Biochemist: The target is the tyrosine-protein kinase PtkA, from the Terrabacteria group.

Target sequence: MAVALFDLDGTLTDPKEGITRSVQYALSAHGIDVDDLDTLVPYIGPPLRQSFMTLGRLSEADATRAVARYREYFSDTGIFQNRVYPGIPVCLQTLTASGWRLAVATSKPTVFAERILEHFSLRQFFELVAGSELDGSRVHKHEVIAYALDAMSVAPDRASVMIGDREHDVIGAKQVGLTAIGVAWGYGGRSELARAGADRIVEDVAGLAPELESLGNS

Starting binder: MRPFRKSEEVEADEYWRELAKRLRALGGRATDADVDRVWDEFVRFVEELAGDAAPALLEAFDQP

Predicted complex (target, then binder):
Amino acid sequence: MAVALFDLDGTLTDPKEGITRSVQYALSAHGIDVDDLDTLVPYIGPPLRQSFMTLGRLSEADATRAVARYREYFSDTGIFQNRVYPGIPVCLQTLTASGWRLAVATSKPTVFAERILEHFSLRQFFELVAGSELDGSRVHKHEVIAYALDAMSVAPDRASVMIGDREHDVIGAKQVGLTAIGVAWGYGGRSELARAGADRIVEDVAGLAPELESLGNS
Amino acid sequence: MRPFRKSEEVEADEYWRELAKRLRALGGRATDADVDRVWDEFVRFVEELAGDAAPALLEAFDQP
């Protein structure tokens, strides 16, 4: 019984507009006006406060306030300034029809991940949505992956896969003992995924289901 | 000051939306002190919920 775990941001959905506009909103509240949202792409992934301090050059106190302002915009506006990567629904349908059990494994809080997946009518493909939680659990990707496998009653082994666009997806998969599938269409890129030790790197969404079929899992 | 409270009928999603609603109600003329006050209330709620795990939980809230 093989499982395919998917990251959300940069893998299933492109959060660029929502994240960069939420960052822009927060920086504006601190007197920093950014016209070109593409310059804010480095904020996609890393923890917000760290990014506001290092990229935004804000003090720790101002970075904390910026996180609050980010959340003000993101929670009901930025969250939906989002897009499904072309071909994802067909890919998920194909994998389900092939006997894969599907789950989401994201560092994003579970409540936001659920809302995004429901908004785009993707939720029905996934047996489980595993993200970070309010009780301080599942902060790191390997914790999220391990939780998801346990909740699905699947022992870690290389017949199951973690699919993601960043090095932490690859590293998390390897820490748990899954096959790591890097996707090049997101925000990490081929070099980052290769350095992290991805077992496979897939260039576009259309190639994902064939790649998983070559693993011979169902 | 309206404390953030967990209830059996309130999903976690509603806590996040309530925080955003309170921050939005401060408006464009909110001072740093206003923002700090709302954020401090939220942090206290998280600390009450998670105890020693609160720093890790607040780090998880830090995800974009």
């Amino acid at each position: 019984m093989a499982v395919a775990l998917f990251d959300l941001d940069g893998t299933l959905t492109d959060p660029k507009e929502g994240i960069t506009r939420s960052v822009q909103y927060a920086l504006s509240a601190h007197g920093i006006d950014v016209d070109d949202l593409d310059t804010l792409v480095p904020y996609i992934g890393p923890p917000l406060r760290q990014s506001f301090m290092t990229l935004g050059r804000l003090s720790e106190a101002d970075a904390t306030r910026a996180v609050a302002r980010y959340r003000e915009y993101f929670s009901d506006t930025g969250i939906f300034q989002n897009r499904v990567y072309p071909g994802i629904p067909v890919c998920l349908q194909t994998l389900t029809a092939s006997g894969w059990r599907l789950a989401v494994a994201t560092s994003k809080p579970t409540v936001f991940a659920e809302r995004i997946l429901e908004h785009f009518s993707l939720r029905q493909f996934f047996e489980l949505v595993a993200g970070s939680e309010l009780d301080g659990s599942r902060v790191h990707k390997h914790e999220v992956i391990a939780y998801a496998l346990d909740a699905m009653s699947v022992a870690p082994d290389r017949a199951s896969v973690m699919i993601g666009d960043r090095e932490h997806d690859v590293i998390g998969a390897k820490q748990v003992g899954l096959t790591a599938i890097g996707v090049a269409w997101g925000y990490g890129g081929r070099s980052e995924l290769a350095r992290a030790g991805a077992d496979r790197i897939v260039e576009d969404v259309a190639g994902l289901a064939p790649e998983l079929e070559s693993l011979g899992n169902s | 000051m309206r404390p953030f409270r967990k209830s059996e009928e309130v999903e976690a999603d509603e806590y996040w939306r309530e925080l955003a609603k309170r921050l939005r109600a401060l408006g464009g003329r909110a001072t740093d002190a206003d923002v700090d006050r709302v954020w401090d209330e939220f942090v206290r709620f998280v600390e009450e919920l998670a105890g020693d795990a609160a720093p890790a939980l607040l780090e998880a809230f830090d995800q974009p």

Structural biologist: Every structure and outcome here is a model's prediction, plausible but unconfirmed by measurement.

Biochemist: Ser7, in the binder's first helix, has no stable contact with the target. What does Ser7Glu do?

Structural biologist: It is predicted to be tolerated, with no real change. Glutamate finds no partner either, so the starting design remains the parent, the best so far and the basis for further swaps.

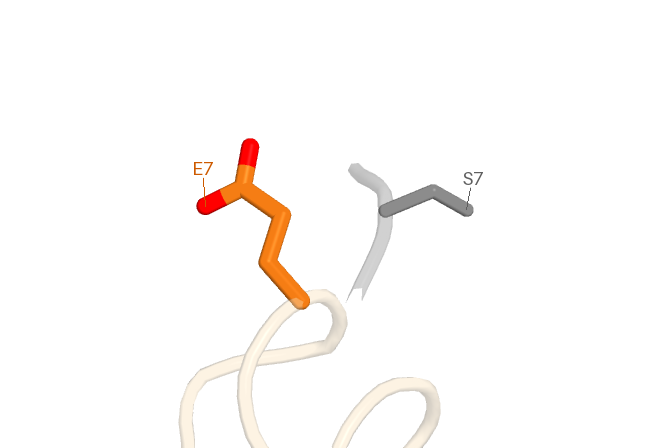
Ser7Glu, with no target residue near enough to draw; close-ups show old side chains in gray, new ones in orange and target residues in blue. Only one of the repeated predictions is pictured each time, with dashes for its possible hydrogen bonds; the text follows the consensus of the predictions, so the two can differ.

Biochemist: What about Leu23His with Ala60Glu? Leu23 rests against the target's Ala68 and Glu72, while Ala60 grazes its Pro109, Ser132 and Val139.

Structural biologist: The pair is predicted to impair binding and is dropped. The model cannot place this binder reliably. Both swaps put polar groups where nonpolar ones meet the target, so either could be responsible.

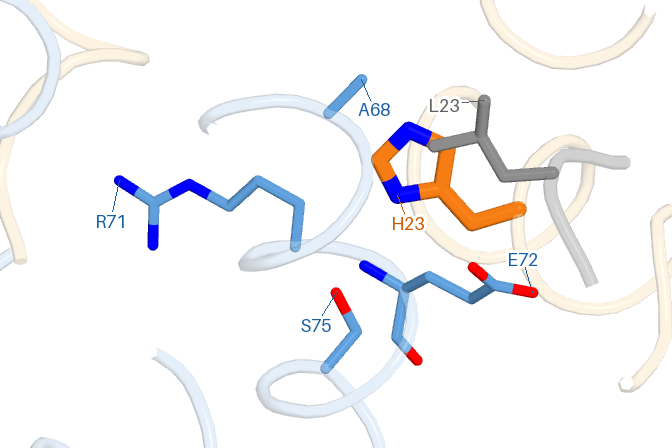
Leu23His beside the target's Ala68, Arg71, Glu72 and Ser75.

Biochemist: And Asp32Ser with Asp62Trp? Binder Asp32 forms a salt bridge with the target's Arg65, near the target's own Asp62. Binder Asp62 lies against the target's Pro47 and Leu48 and hydrogen-bonds to the backbone of its Leu48 and Arg49.

Structural biologist: This design is computed to be unfavorable, so the parent stays. No dependable pose emerges. A small carboxylate suits backbone NH groups in a way bulky tryptophan cannot, though the serine may also contribute.

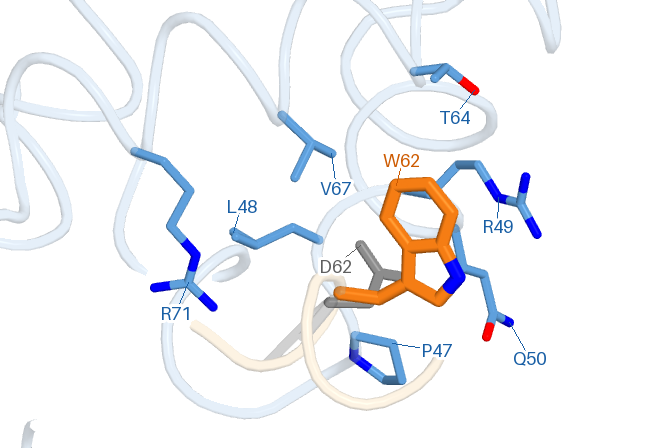
Asp62Trp near the target's Pro47, Leu48, Arg49 and Gln50.

Biochemist: How does Asp32Asn fare alone, at that same contact with the target's Arg65?

Structural biologist: It is expected to leave affinity about the same and isn't kept. Asparagine still leans on Arg65. It loses the salt bridge but also the repulsion from the target's Asp62, and those may cancel.

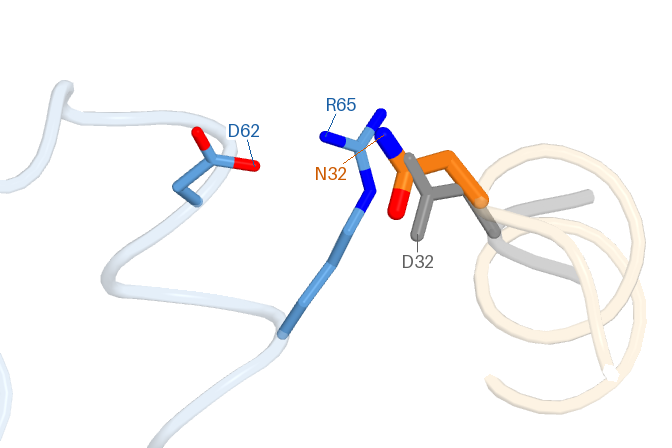
Asp32Asn with the target's Asp62 and Arg65.

Biochemist: Ala30, in a binder loop, just brushes the target's Arg69. What comes of Ala30Asp?

Structural biologist: The swap is computed to be neutral, and the parent stands. Aspartate makes a salt bridge with the target's Arg65, but binder Asp13 and Trp16 lose their packing against the target's Val111 and Phe112, respectively. Gain and loss perhaps balance.

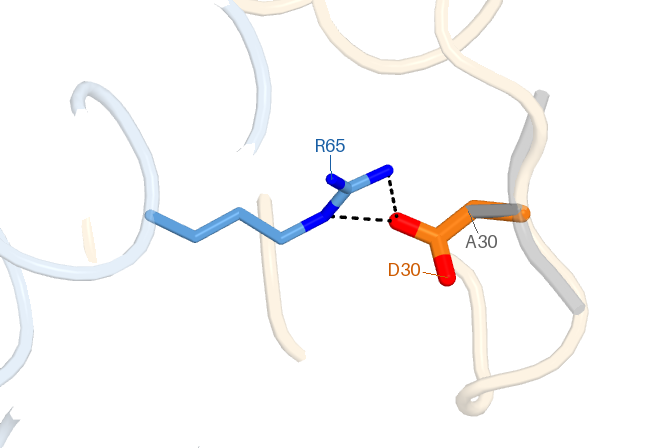
Ala30Asp next to the target's Arg65.

Biochemist: Take Ala56Asp with Pro64Gly. Ala56 skims the target's Gly136 and Val139. Pro64, the binder's terminal residue, nestles against the target's Ile19, Gly45 and Leu48, with a backbone hydrogen bond to its Lys108.

Structural biologist: These are expected to reduce affinity and are discarded. The pose becomes uncertain. Glycine gives up the ring's nonpolar surface and rigidity, which probably matters, but the added charge isn't ruled out.

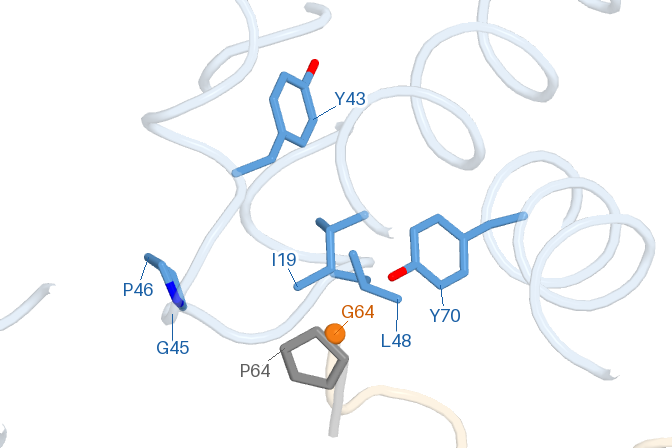
Pro64Gly among the target's Ile19, Tyr43, Gly45 and Leu48.

Biochemist: What if Asp32Asn, at the target's Arg65, comes with Glu47Arg? Binder Glu47 has no lasting target contact.

Structural biologist: Both together are predicted to be tolerated, without any gain to carry forward. Asn32 again rests on Arg65, and the new arginine finds no partner, probably explaining why the charge reversal matters little.

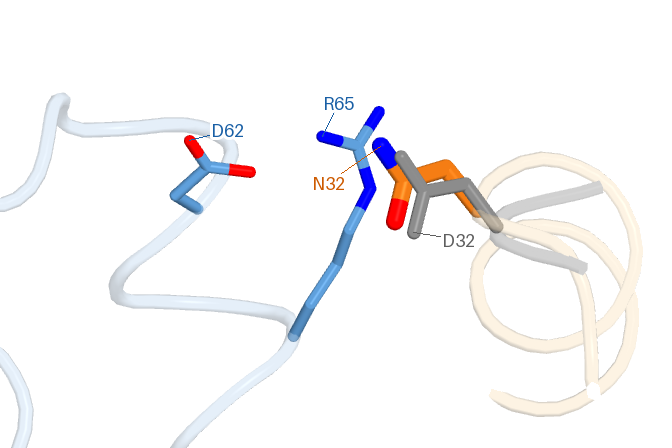
Asp32Asn alongside the target's Asp62 and Arg65.

Biochemist: And Leu23Lys with Asp62Lys? The binder's leucine touches the target's Ala68 and Glu72, and its aspartate holds the backbone of the target's Leu48 and Arg49.

Structural biologist: They are predicted to be damaging, leaving the parent in place. There is no trustworthy pose. Like tryptophan, a lysine side chain cannot accept the hydrogen bonds that aspartate can. Still, Leu23 also turns polar, so the blame can't be assigned.

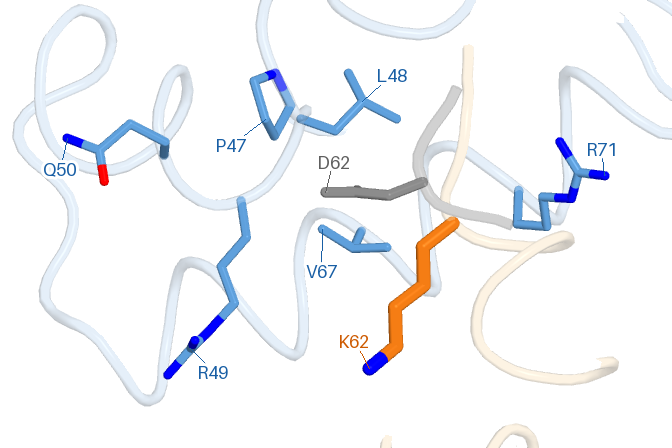
Asp62Lys near the target's Pro47, Leu48, Arg49 and Gln50.

Biochemist: Arg24Lys and Asp36Glu both preserve charge. Arg24 lies along the target's Glu72, hydrogen-bonds to its backbone and pairs with the target's Asp76. Asp36 pairs with the target's Arg65. What happens?

Structural biologist: Little change in affinity is expected, and neither is retained. The binder shifts: Lys24 pairs with Glu72 but nears the target's Arg69, while Glu36 loses Arg65. Binder Arg17 picks up Asp76, so rearranged salt bridges may compensate.

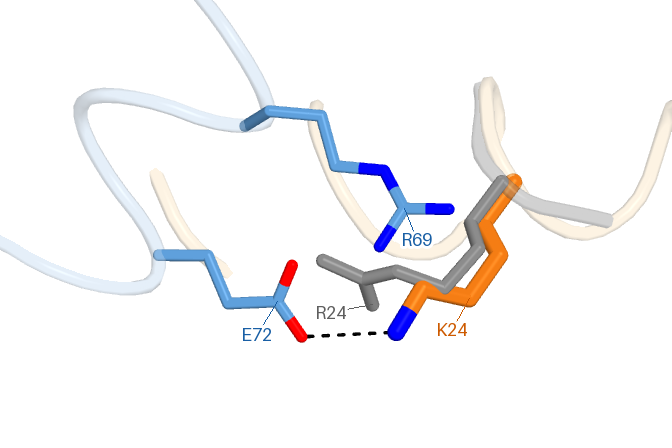
Arg24Lys with the target's Arg69 and Glu72.

Biochemist: What about Ala20Met, Arg24Gln and Leu49Met? Ala20 touches the target's Glu72, Arg24 engages its Glu72 and Asp76, and binder Leu49 contacts its Leu134.

Structural biologist: This trio is predicted to improve binding greatly and becomes the parent. Met20 stretches across the target's Glu72, Ser75 and Asp76, Gln24 stays against Glu72, and Met49 has no consistent contact. Binder Phe4, Lys6 and Glu9 also gain contacts with the target's Ser132, Glu114 and Pro109, respectively. Methionine plausibly covers helix surface that alanine cannot reach, but no swap is isolated.

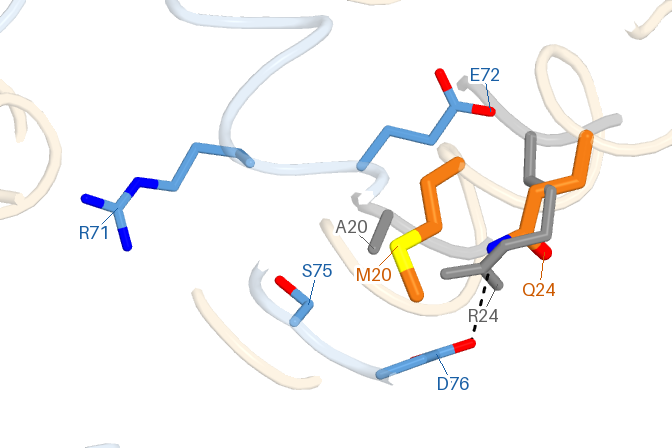
Ala20Met and Arg24Gln facing the target's Arg71, Glu72, Ser75 and Asp76.

Biochemist: Consider Lys6Glu, Glu9Asp and Gln63Met. Lys6 pairs with the target's Glu114. Glu9 lies against its Pro109, Thr110 and Val111, hydrogen-bonding to the latter two backbones and to its Ser132. Gln63's backbone bonds to the target's Arg71.

Structural biologist: The set is computed to be strongly unfavorable and is dropped. The binder moves, and positions 6 and 9 both lose their hold. Met63 keeps the Arg71 bond and touches the target's Pro47. Glu6 may be repelled by Glu114, and Asp9 may be too short to reach the backbone.

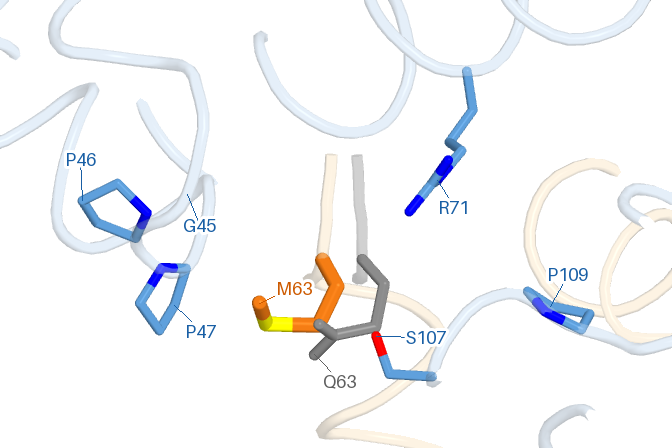
Gln63Met near the target's Gly45, Pro46, Pro47 and Arg71.

Biochemist: How about Ala56Gln, Glu59Leu and Ala60Tyr in the binder's third helix? Ala56 grazes the target's Gly136, Glu59 rests on its Ser137, and Ala60 lightly touches its Pro109 and Ser132.

Structural biologist: Here the swaps are expected to reduce affinity sharply, so none survives. No reliable placement is found. Both alanines may occupy spaces too tight for larger groups, consistent with the earlier acidic replacements, though neither ever changes alone.

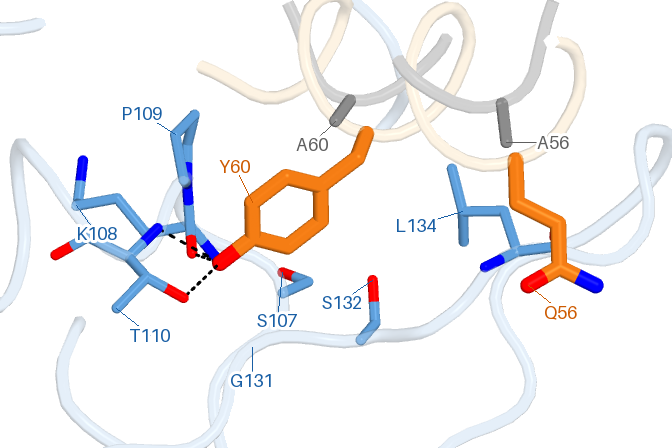
Ala60Tyr and Ala56Gln near the target's Lys108, Pro109, Ser132 and Leu134.

Biochemist: And Arg17Leu, Leu23Met and Gln24Lys? Arg17 pairs with the target's Asp76 but sits near its Arg115. Leu23 now only brushes the target's Arg69 and Glu72, and Gln24 rests on Glu72.

Structural biologist: The combination is predicted to be highly damaging, and the parent stays. Leu17 hardly reaches Arg115, Met23 contacts the target's Ala68 and Glu72, and Lys24 pairs with Asp76. However, the pose shifts, and binder Phe4, Lys6 and Glu9 lose their recently gained contacts. That may outweigh the local gains.

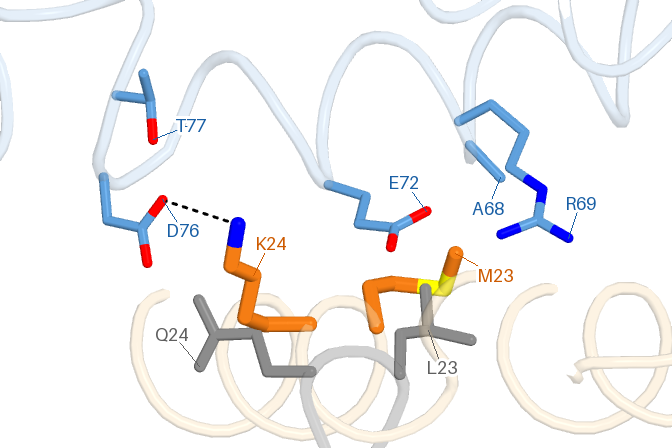
Gln24Lys and Leu23Met with the target's Ala68, Arg69, Glu72 and Asp76.

Biochemist: What of Phe4Arg, Lys6His and Trp16Gly? Phe4 lies against the target's Ser132 and Glu133, Lys6 pairs with its Glu114, and Trp16 covers its Ala68 and Arg71.

Structural biologist: They are predicted to impair binding severely and are rejected. The model finds no convincing pose. Glycine removes a broad packing surface and tends to destabilize helices, making it a likely cause, but two other contact residues change with it.

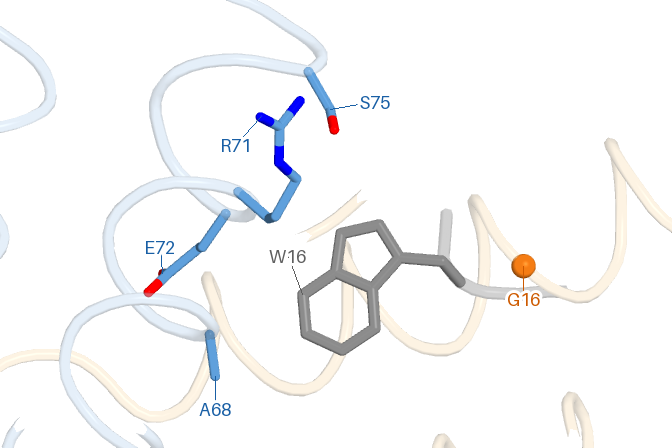
Trp16Gly by the target's Ala68, Arg71, Glu72 and Ser75.

Biochemist: What do Pro3Arg and Phe45Tyr do? Pro3 touches the target's Leu134, while Phe45 has no regular target contact.

Structural biologist: This pair is computed to be favorable and gives a new parent. Arg3 lies against the target's Leu134 and Asp135, and Tyr45 still makes no stable contact. Binder Glu9 loses its bond to the target's Ser132, and Arg17 its bridge to the target's Asp76. Arginine may suit that acidic loop, although an indirect effect of tyrosine is possible.

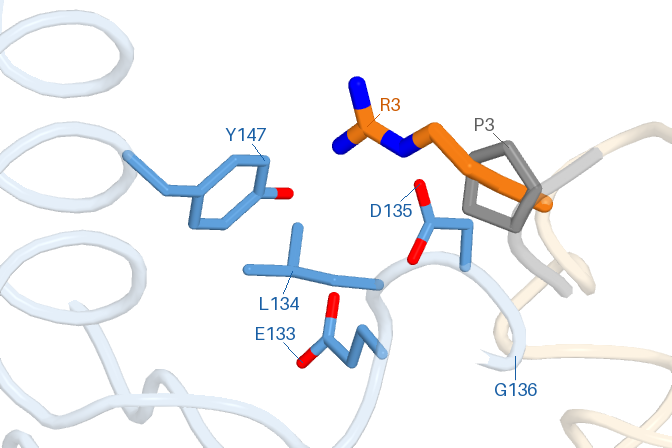
Pro3Arg beside the target's Glu133, Leu134 and Asp135.

Biochemist: And Gln63Arg? Gln63 touches the target's Pro109 and bonds through its backbone to the target's Arg71.

Structural biologist: It is expected to enhance affinity and is kept. Arginine preserves both contacts and adds a hydrogen bond to the backbone of the target's Gly45. Its long side chain probably reaches the carbonyl there. As a lone swap, it can take the credit.

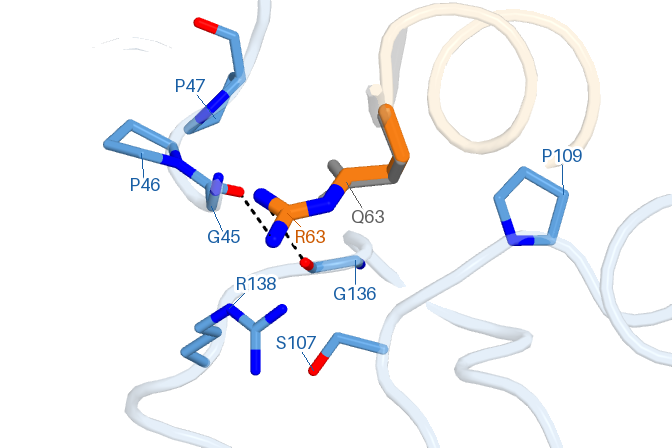
Gln63Arg near the target's Gly45, Pro46, Pro47 and Pro109.

Biochemist: Which design comes out best overall?

Structural biologist: That one, carrying Pro3Arg, Ala20Met, Arg24Gln, Phe45Tyr, Leu49Met and Gln63Arg. It is predicted to bind far better than the start, with a confidently modelled interface.

Final binder: MRRFRKSEEVEADEYWRELMKRLQALGGRATDADVDRVWDEFVRYVEEMAGDAAPALLEAFDRP

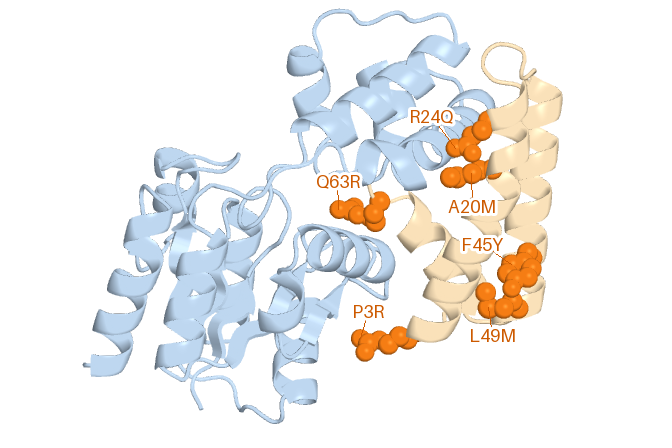
The final complex, with the target pale blue, the binder pale orange and side chains differing from the start as orange spheres.

Biochemist: So what does this target want from a binder?

Structural biologist: The predictions favor three areas of contact. At the binder's tail, they favor Asp62 bonding to the backbone around the target's Leu48 and Arg49, Arg63 reaching its Gly45, and Pro64 packing against its Ile19 and Leu48.

Along the target helix bearing Ala68, Glu72 and Asp76, they favor sizeable nonpolar side chains, the binder's Trp16, Met20, Leu23 and Trp39, with neutral, polar Gln24 alongside. Binder Asp32 and Asp36 meet the target's Arg65, though neither salt bridge appears essential.

Around the target's Pro109 to Arg115, they favor a full-length glutamate at binder position 9 for backbone hydrogen bonds, with Asp13 pairing with Arg115. Binder Phe4 rests nearby on the target's Glu133.

They argue against enlarging binder Ala56 or Ala60, putting glycine at 16 or 64, making 23 polar, or placing bulk or positive charge at 62. Those cautions come from combined swaps, so each is an inference. New salt bridges alone bring no assured predicted gain, especially when contacts elsewhere are lost.